# Binding a strand edge and charged helices on an SprT-like protein

This site on an SprT-like domain-containing protein from Bacillota poses a double chemical problem. An exposed strand offers backbone hydrogen bonds, while the neighbouring helices carry charged groups that are costly to strip of water. The structures and binding effects described here came from model predictions, and experiments might show otherwise.

Target sequence: MIGERKKKEIKSMIRDYKRLLNLGEYRITSRFKTTREDNDLKGCYALVYVDNPNKNIYLRFSTWDSIKMNRRELRKLVLHELLHSFFWELSDLFSATIDKCKITHRQKELLKDKYDNMENRKIGQLRKIIIKLERQRAKRIIKEG

Starting 63-residue minibinder: GRFLVARSLKDGSPSKLIKRDDRIFARYSKRVKGKKVSAELEFPADTGLSISEMFDAVAEELS

Predicted starting complex, target first:
């Protein structure tokens, strides 16, 4: 079972990144489940569910994987899940637009695939930038203190 | 309503589900010998299948 210290750490990361990503309009909740308790986590580190009409974001983390992760790994995971939420509306708009286009099924699949590749690349790039900026800020604080 | 589900799979494969209106669209992609292979399945919103079951069906389509 995941310890209370690690749960508190993850919730703190979620609070910090909620502010950084300007997700203040959303209520963000987190749960920690084994794959026995939640079959939807089978083969996954985590899952995000964005309910945009009600402005809710639900994060579910794998208990066994989370207990093994250090702070750096957990930060990457939390940030990655919240960045999916950040791209929610664009992903939905693109998919709906493509579905209405008068093109073949194969062409729709190709375009959706290209979009998914781009979104994943941008999530990775943004995650790296955010982490780099956090490290630079920490270095400045230490130097000035 | 509308919702999105995204999973962080251990093998790094992208996995995403979007519900629009009365339809659910589940996508799964993986790399095979450096090339991306993907599939999407559509389900009625009242399908009764869990998120895991829908993604399993998509993964089977890729097999």
């Amino acid at each position: 079972m995941i310890g209370e210290r690690k749960k508190k750490e993850i919730k703190s990361m979620i609070r910090d990144y909620k502010r950084l990503l300007n997700l203040g309009e959303y209520r963000i909740t987190s749960r920690f489940k084994t794959t026995r308790e939640d079959n939807d986590l089978k083969g996954c580190y985590a899952l995000v569910y964005v309910d945009n009409p009600n402005k809710n974001i639900y994060l579910r983390f794998s208990t066994w994987d989370s207990i093994k992760m250090n702070r750096r790994e957990l930060r990457k995971l939390v940030l990655h899940e919240l960045l999916h939420s950040f791209f929610w509306e664009l992903s939905d708009l693109f998919s709906a637009t493509i579905d209405k286009c008068k093109i073949t099924h194969r062409q729709k699949e190709l375009l959706k695939d290209k979009y998914d590749n781009m979104e994943n690349r941008k999530i990775g790039q943004l995650r790296k930038i955010i982490i780099k900026l956090e490290r630079q800020r920490a270095k400045r604080i230490i130097k000035e203190g | 309503g509308r919702f999105l589900v995204a999973r962080s799979l251990k093998d790094g494969s992208p996995s995403k589900l979007i519900k629009r209106d009365d339809r659910i669209f589940a996508r799964y992609s993986k790399r095979v010998k450096g090339k991306k292979v993907s599939a999407e399945l559509e389900f009625p919103a009242d399908t009764g299948l869990s998120i895991s079951e829908m993604f399993d069906a998509v993964a089977e389509e890729l097999s």

Each mutant was built on the running best, and all substitutions were in the binder.

## The paired strands and their surroundings

Arg7Phe+Leu9Tyr changed two residues of binder strand 1 that rested on target Cys44, with Arg7 also reaching target Leu47. The mutant was predicted to bind more weakly than the start. It could not be placed reliably, perhaps because two rings crowded this end of the strand.

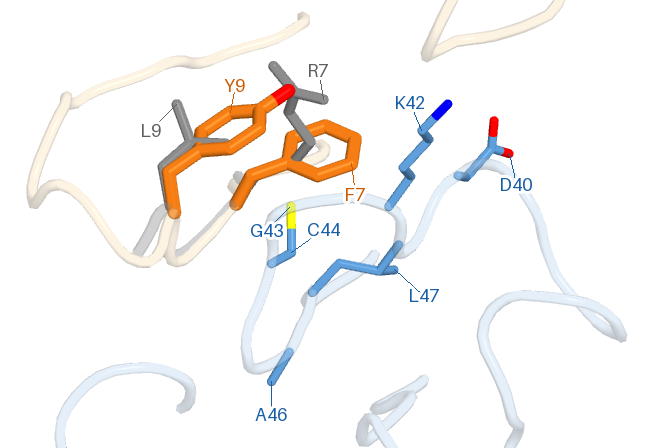
Arg7Phe+Leu9Tyr near target Cys44 and Leu47, with old side chains gray, new ones orange and target residues blue. Dashes in these pictures mark polar contacts in a single prediction; only those that persist from model to model count as bonds in the text.

Arg7Glu+Leu9His+Lys16Gly+Glu40Ala altered the same pair, along with Lys16 and Glu40, which formed salt bridges to target Asp116 and Lys112, respectively. It came out behind in the prediction, with no dependable binding geometry. Losing complementary charges may have contributed.

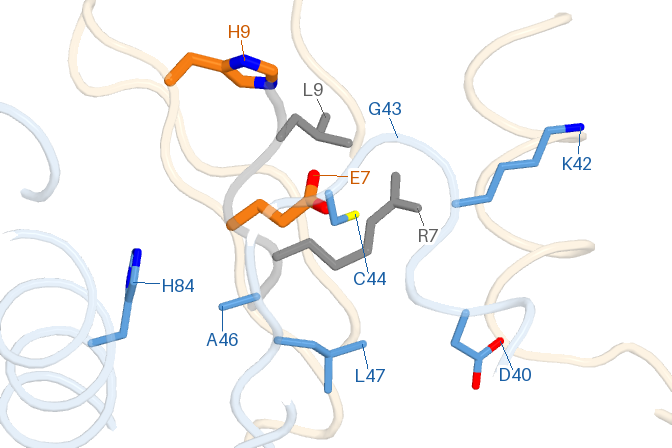
Arg7Glu+Leu9His overlaid on the earlier pose, near target Cys44 and Leu47.

In Leu4Tyr+Ala39Lys, the original leucine paired with the backbone of target Val50 and touched target Trp88, while the alanine had no steady partner. Predicted to bind more tightly, this mutant became the running best. Tyr4 kept the pairing and lay against target Val50, His84 and Trp88, whereas Lys39 only grazed target Glu109. Broader aromatic packing seemed the likelier cause, though neither substitution was tested alone.

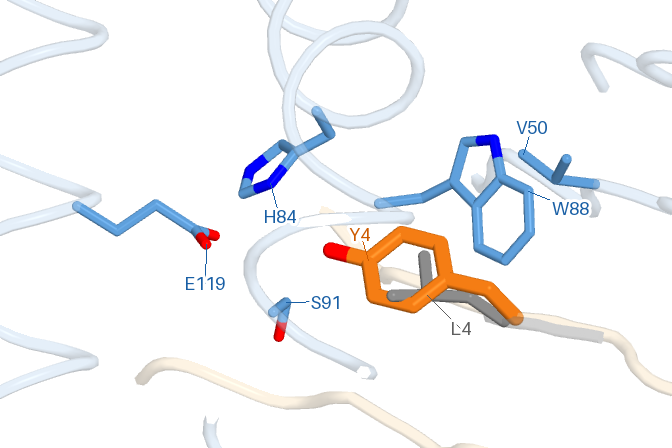
Leu4Tyr among target Val50, His84 and Trp88.

Arg7Asn+Leu9Glu+Pro14Lys+Glu40Asp replaced the pair covering target Cys44, a proline skimming target Asn120, and the glutamate bridging to target Lys112. Affinity was expected to fall sharply. No trustworthy complex emerged, but the polar replacements at 7 and 9 may have sacrificed nonpolar packing.

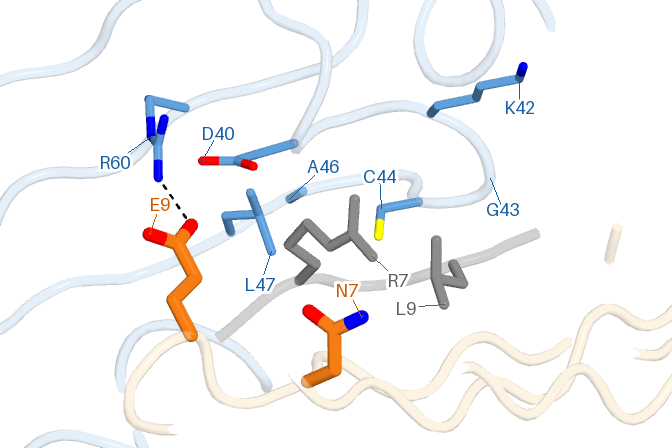
Arg7Asn+Leu9Glu beside target Cys44 and Leu47.

Phe3Lys+Val5Pro+Pro14Glu+Lys36Gly changed two residues lying on target Tyr49, the same proline, and a lysine bonded to target Asp113 and Asn117. The combination was predicted to be strongly deleterious, and its placement was uncertain. Proline lacks a backbone amide hydrogen and could have distorted strand 1.

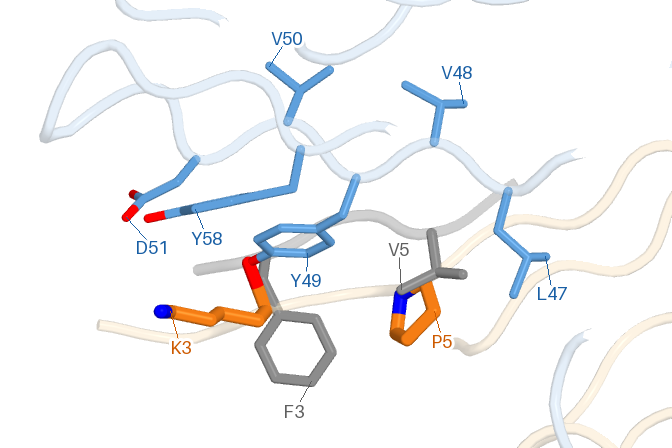
Phe3Lys+Val5Pro beside target Leu47 and Tyr49.

## The outer strands and the binder helix

Phe25Leu altered a strand 3 residue that merely brushed target Asp99. The mutant came out far behind in the prediction, without a convincing bound arrangement. So faint a contact did not explain this; the ring may have supported the binder's own fold.

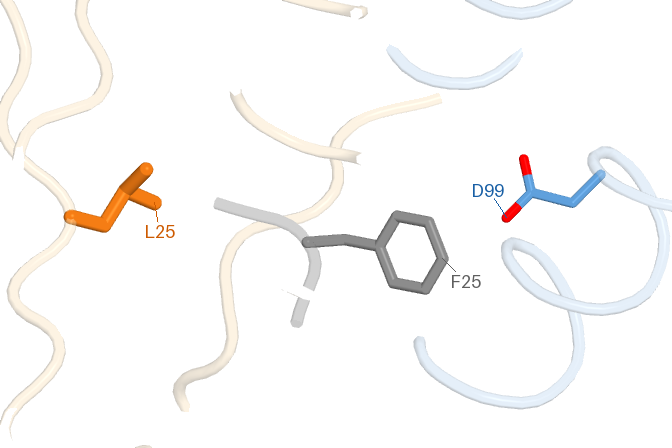
Phe25Leu overlaid on the earlier pose, near target Asp99.

Arg27Asp+Ser38Arg+Ile51Tyr+Ser52Tyr spanned two patches. Arg27 had bridged to target Glu109 and Asp116, Ser38 had bonded to target Asp113, and both binder helix residues had touched target Asp40. Much weaker binding was predicted. The geometry was unresolved, but repulsion among acids or crowding by the tyrosines was plausible.

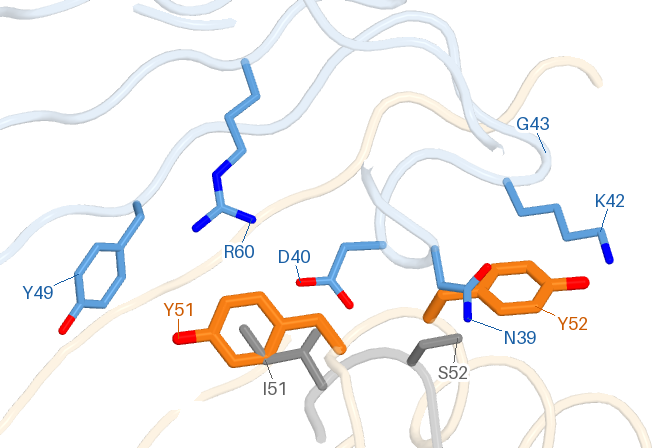
Ile51Tyr+Ser52Tyr near target Asn39, Asp40 and Tyr49.

## The amino-terminal loop and the target's helical face

Arg2Asn replaced a loop residue that had a salt bridge to target Asp92 and a backbone hydrogen bond to target Asn52. This lone substitution was expected to enhance affinity greatly and was carried forward. Asn2 only skirted target residues 50 to 53, although later models of this design showed the backbone bond again. The contacts offered no clear explanation; perhaps a short polar side chain settled more easily at the strand's entrance.

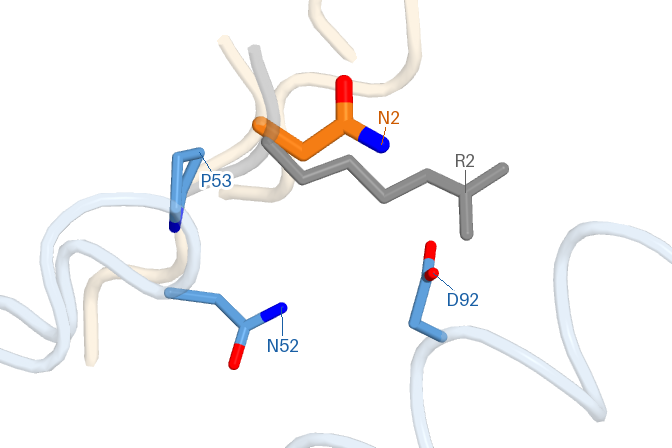
Arg2Asn near target Asn52, Pro53 and Asp92.

Pro14Thr+Arg27Phe+Tyr28Val+Ser38Pro came next. Pro14 had grazed target Asn120, Arg27 had paired with target Glu109, Asp113 and Asp116, Tyr28 had lacked a steady partner, and Ser38 had bonded to target Asp113. The mutant came out ahead in the prediction and became the running best.

Thr14 hydrogen-bonded to target Asp116, and Phe27 lay across target Lys112, Asp113 and Asp116. Pro38 nestled against target Arg106, Glu109, Leu110 and Asp113, while Val28 made no lasting contact. Binder Ser29, Lys39 and Glu40 also gained polar contacts. Charged side chains have carbon stems, and covering these may have outweighed the lost salt bridges.

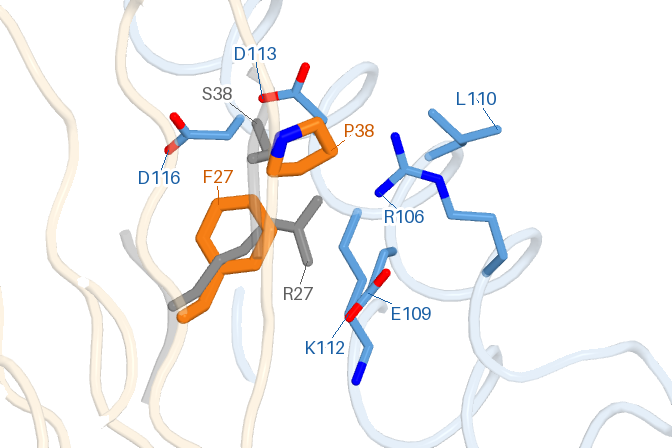
Arg27Phe+Ser38Pro against target Arg106, Glu109, Lys112 and Asp113.

Lys16Ala+Arg20Tyr+Phe27Asp+Glu40Val removed that phenylalanine and the side chains bridging to target Asp116 and Glu119 (from Lys16), Asp92 and Asp99 (from Arg20), and Lys112 (from Glu40). A large loss of affinity was predicted. No reliable pose was found, possibly because the binder's charges no longer suited the mostly acidic helices.

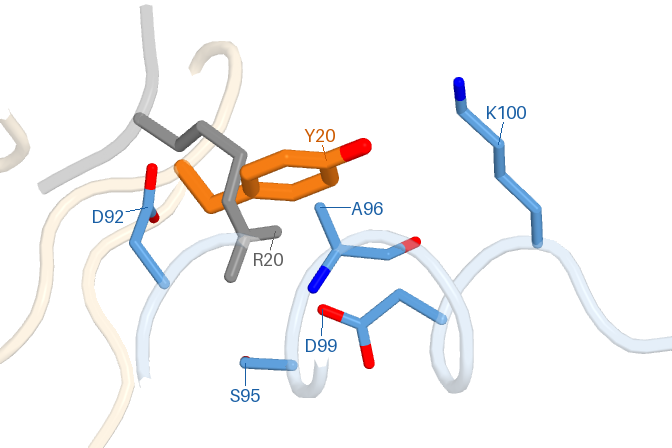
Arg20Tyr overlaid on the earlier pose, near target Asp92, Ser95 and Asp99.

Asn2Pro+Phe27Arg+Pro38Ser+Lys39Ser changed the backbone partner of target Asn52, two residues covering target Asp113, and a lysine paired with target Glu109. It was predicted to bind more weakly. Pro2 touched target Pro53 but lacked the backbone bond, Arg27 and Ser38 recovered their polar contacts, and Ser39 and Thr14 disengaged. Here too, salt bridges seemed a poor exchange for close packing.

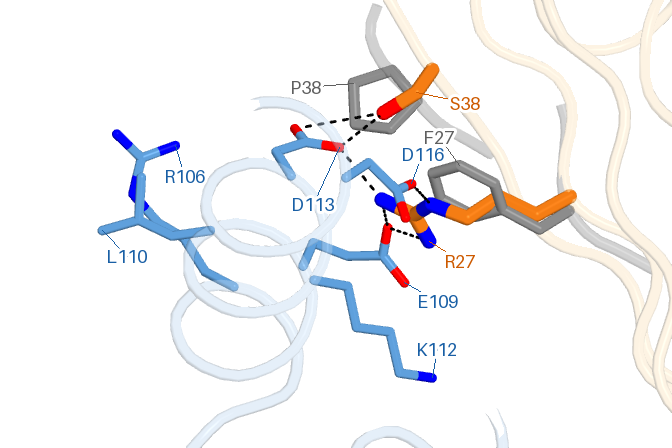
Phe27Arg+Pro38Ser beside target Glu109, Lys112, Asp113 and Asp116.

Asn2Gln+Thr14Pro exchanged residues hydrogen-bonded to target Asn52 and Asp116, respectively. The prediction put it far behind. Both bonds disappeared, although Pro14 still touched target Asp116, and binder Lys39 lost its salt bridge. Either substitution could have been responsible.

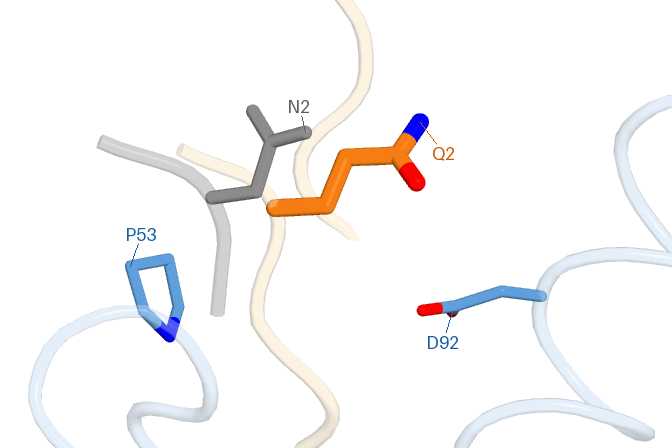
Asn2Gln near target Pro53 and Asp92.

## Where the target's strand meets its helices

Ala6Arg+Ser8Thr+Ile18Phe+Lys36Arg involved two strand-pairing residues, Ala6 against target His84 and Ser8 bonded to target Glu81. Ile18 had touched target Asp92, and Lys36 had engaged target Asp113 and Asn117. The set was predicted to be beneficial and became the running best.

With the pairing intact, Arg6 reached target Asp116 and Glu119 through salt bridges and hydrogen-bonded to target His84 and Asn120. Thr8 added packing against target Tyr45, Ala46 and His80, Phe18 spread over target Ser91, Asp92 and Ser95, and Arg36 bridged target Asp113 and Asp116. Longer reach and fuller packing probably acted together.

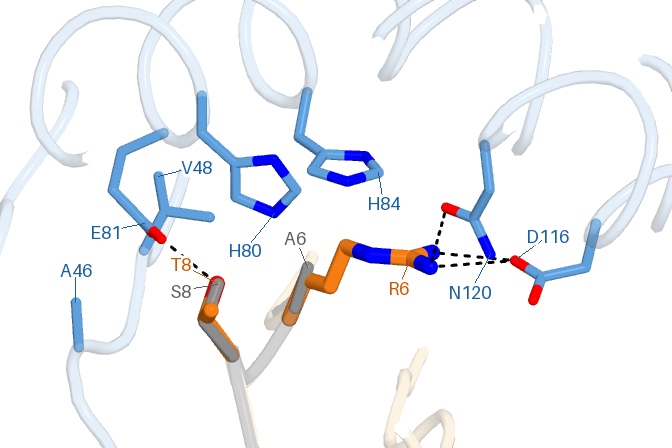
Ala6Arg+Ser8Thr among target His80, Glu81, His84 and Asp116.

Asn2His+Thr14Val+Phe27Trp+Pro38Ala revisited the partners of target Asn52 and Asp116 and the pair covering target Asp113. It was expected to reduce affinity substantially. His2 kept the backbone bond and added contacts, but Val14 could not hydrogen-bond through its side chain, Trp27 shifted off target Lys112, and Ala38 retained only target Asp113. A looser fit along that helix may have dominated.

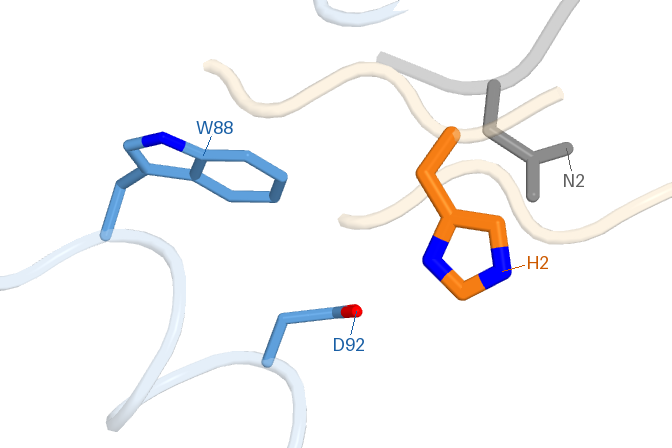
Asn2His beside target Trp88 and Asp92.

Phe3Trp+Leu9Thr+Thr14Leu+Phe25Asn replaced residues touching target Tyr49, Cys44, Asp116 and, faintly, Asp99, in that order. Weaker binding was predicted. Trp3 and Asn25 kept similar contacts, but Thr9 scarcely reached the target, and both Leu14 and binder Arg36 lacked the earlier polar links to target Asp116. Those losses, or a disturbed fold around position 25, could have accounted for it.

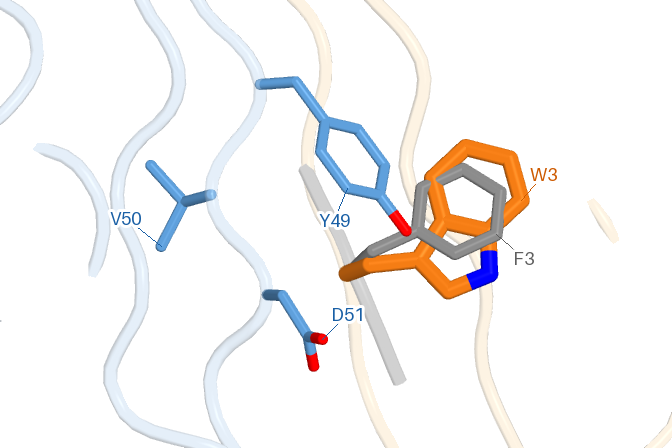
Phe3Trp beside target Tyr49, Val50 and Asp51.

Arg6Phe+Leu9Trp+Arg20Thr+Val37Trp removed two arginines paired with target acids, the leucine on target Cys44, and a valine grazing target Arg106. This mutant fell far behind in the prediction and had no credible docked structure. Lost charge pairing and added bulk were both possible causes.

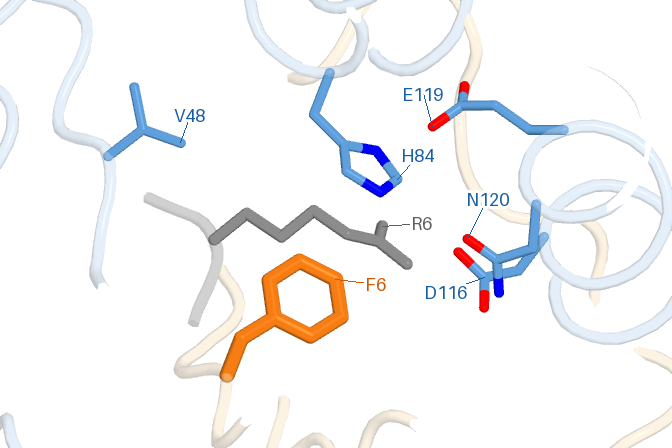
Arg6Phe overlaid on the earlier pose, near target His84, Asp116 and Glu119.

Arg6Val+Thr14Asn+Arg20Thr+Lys39His changed the same arginines, the threonine bonded to target Asp116, and a lysine by then only brushing target Glu109. It was predicted to bind much more weakly. Val6 preserved strand pairing without the salt bridges, Thr20 lost steady contact, and His39 stayed marginal. Asn14 bonded to target Asp116 and Asn120, apparently too little to offset the missing arginines.

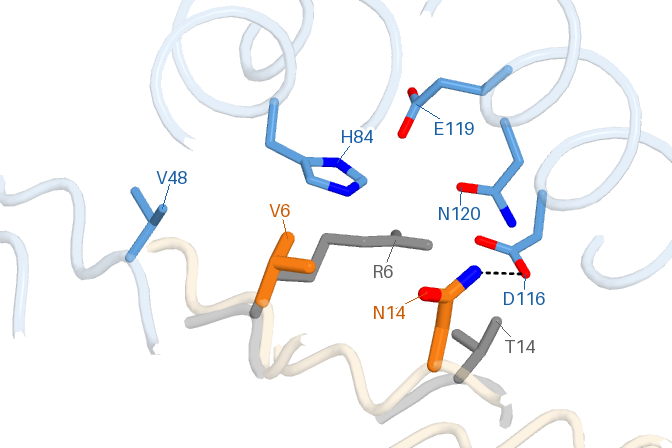
Arg6Val+Thr14Asn near target His84, Asp116, Glu119 and Asn120.

## The whole interface

The best design overall carried Arg2Asn+Leu4Tyr+Ala6Arg+Ser8Thr+Pro14Thr+Ile18Phe+Arg27Phe+Tyr28Val+Lys36Arg+Ser38Pro+Ala39Lys. It was predicted to bind far more tightly than the start, with a confidently modelled interface.

Final sequence: GNFYVRRTLKDGSTSKLFKRDDRIFAFVSKRVKGKRVPKELEFPADTGLSISEMFDAVAEELS

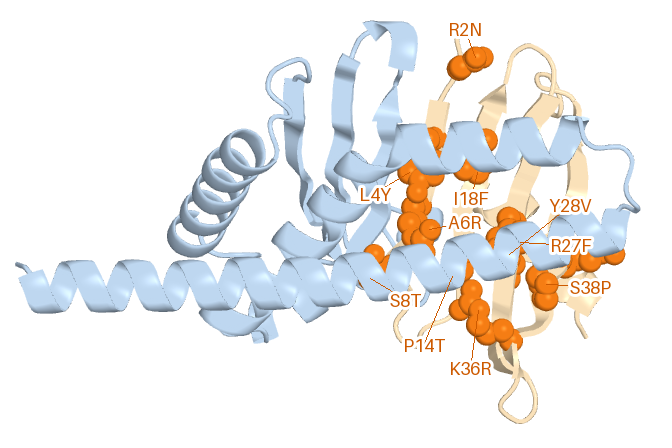
The final complex, with the target pale blue, the binder pale orange and side chains that differ from the start as orange spheres.

The predictions favored a binder strand paired along target residues 43 to 52, with asparagine at binder position 2, an aromatic side chain at 4, a long cation at 6 and threonine at 8. Against the helices, they favored positive charges at binder positions 16, 20 and 36, a small hydrogen-bonding residue at 14, and packing from Phe18, Phe27 and Pro38.

Only the preferences for binder Asn2 and Phe25 were isolated by single substitutions, so the rest remained inferences from combinations. On that evidence, the predictions argued against proline within strand 1, aromatic or acidic replacements at 7 and 9, an acid at 27, losing the ring at 25, and stripping the positive charges from 6 and 20.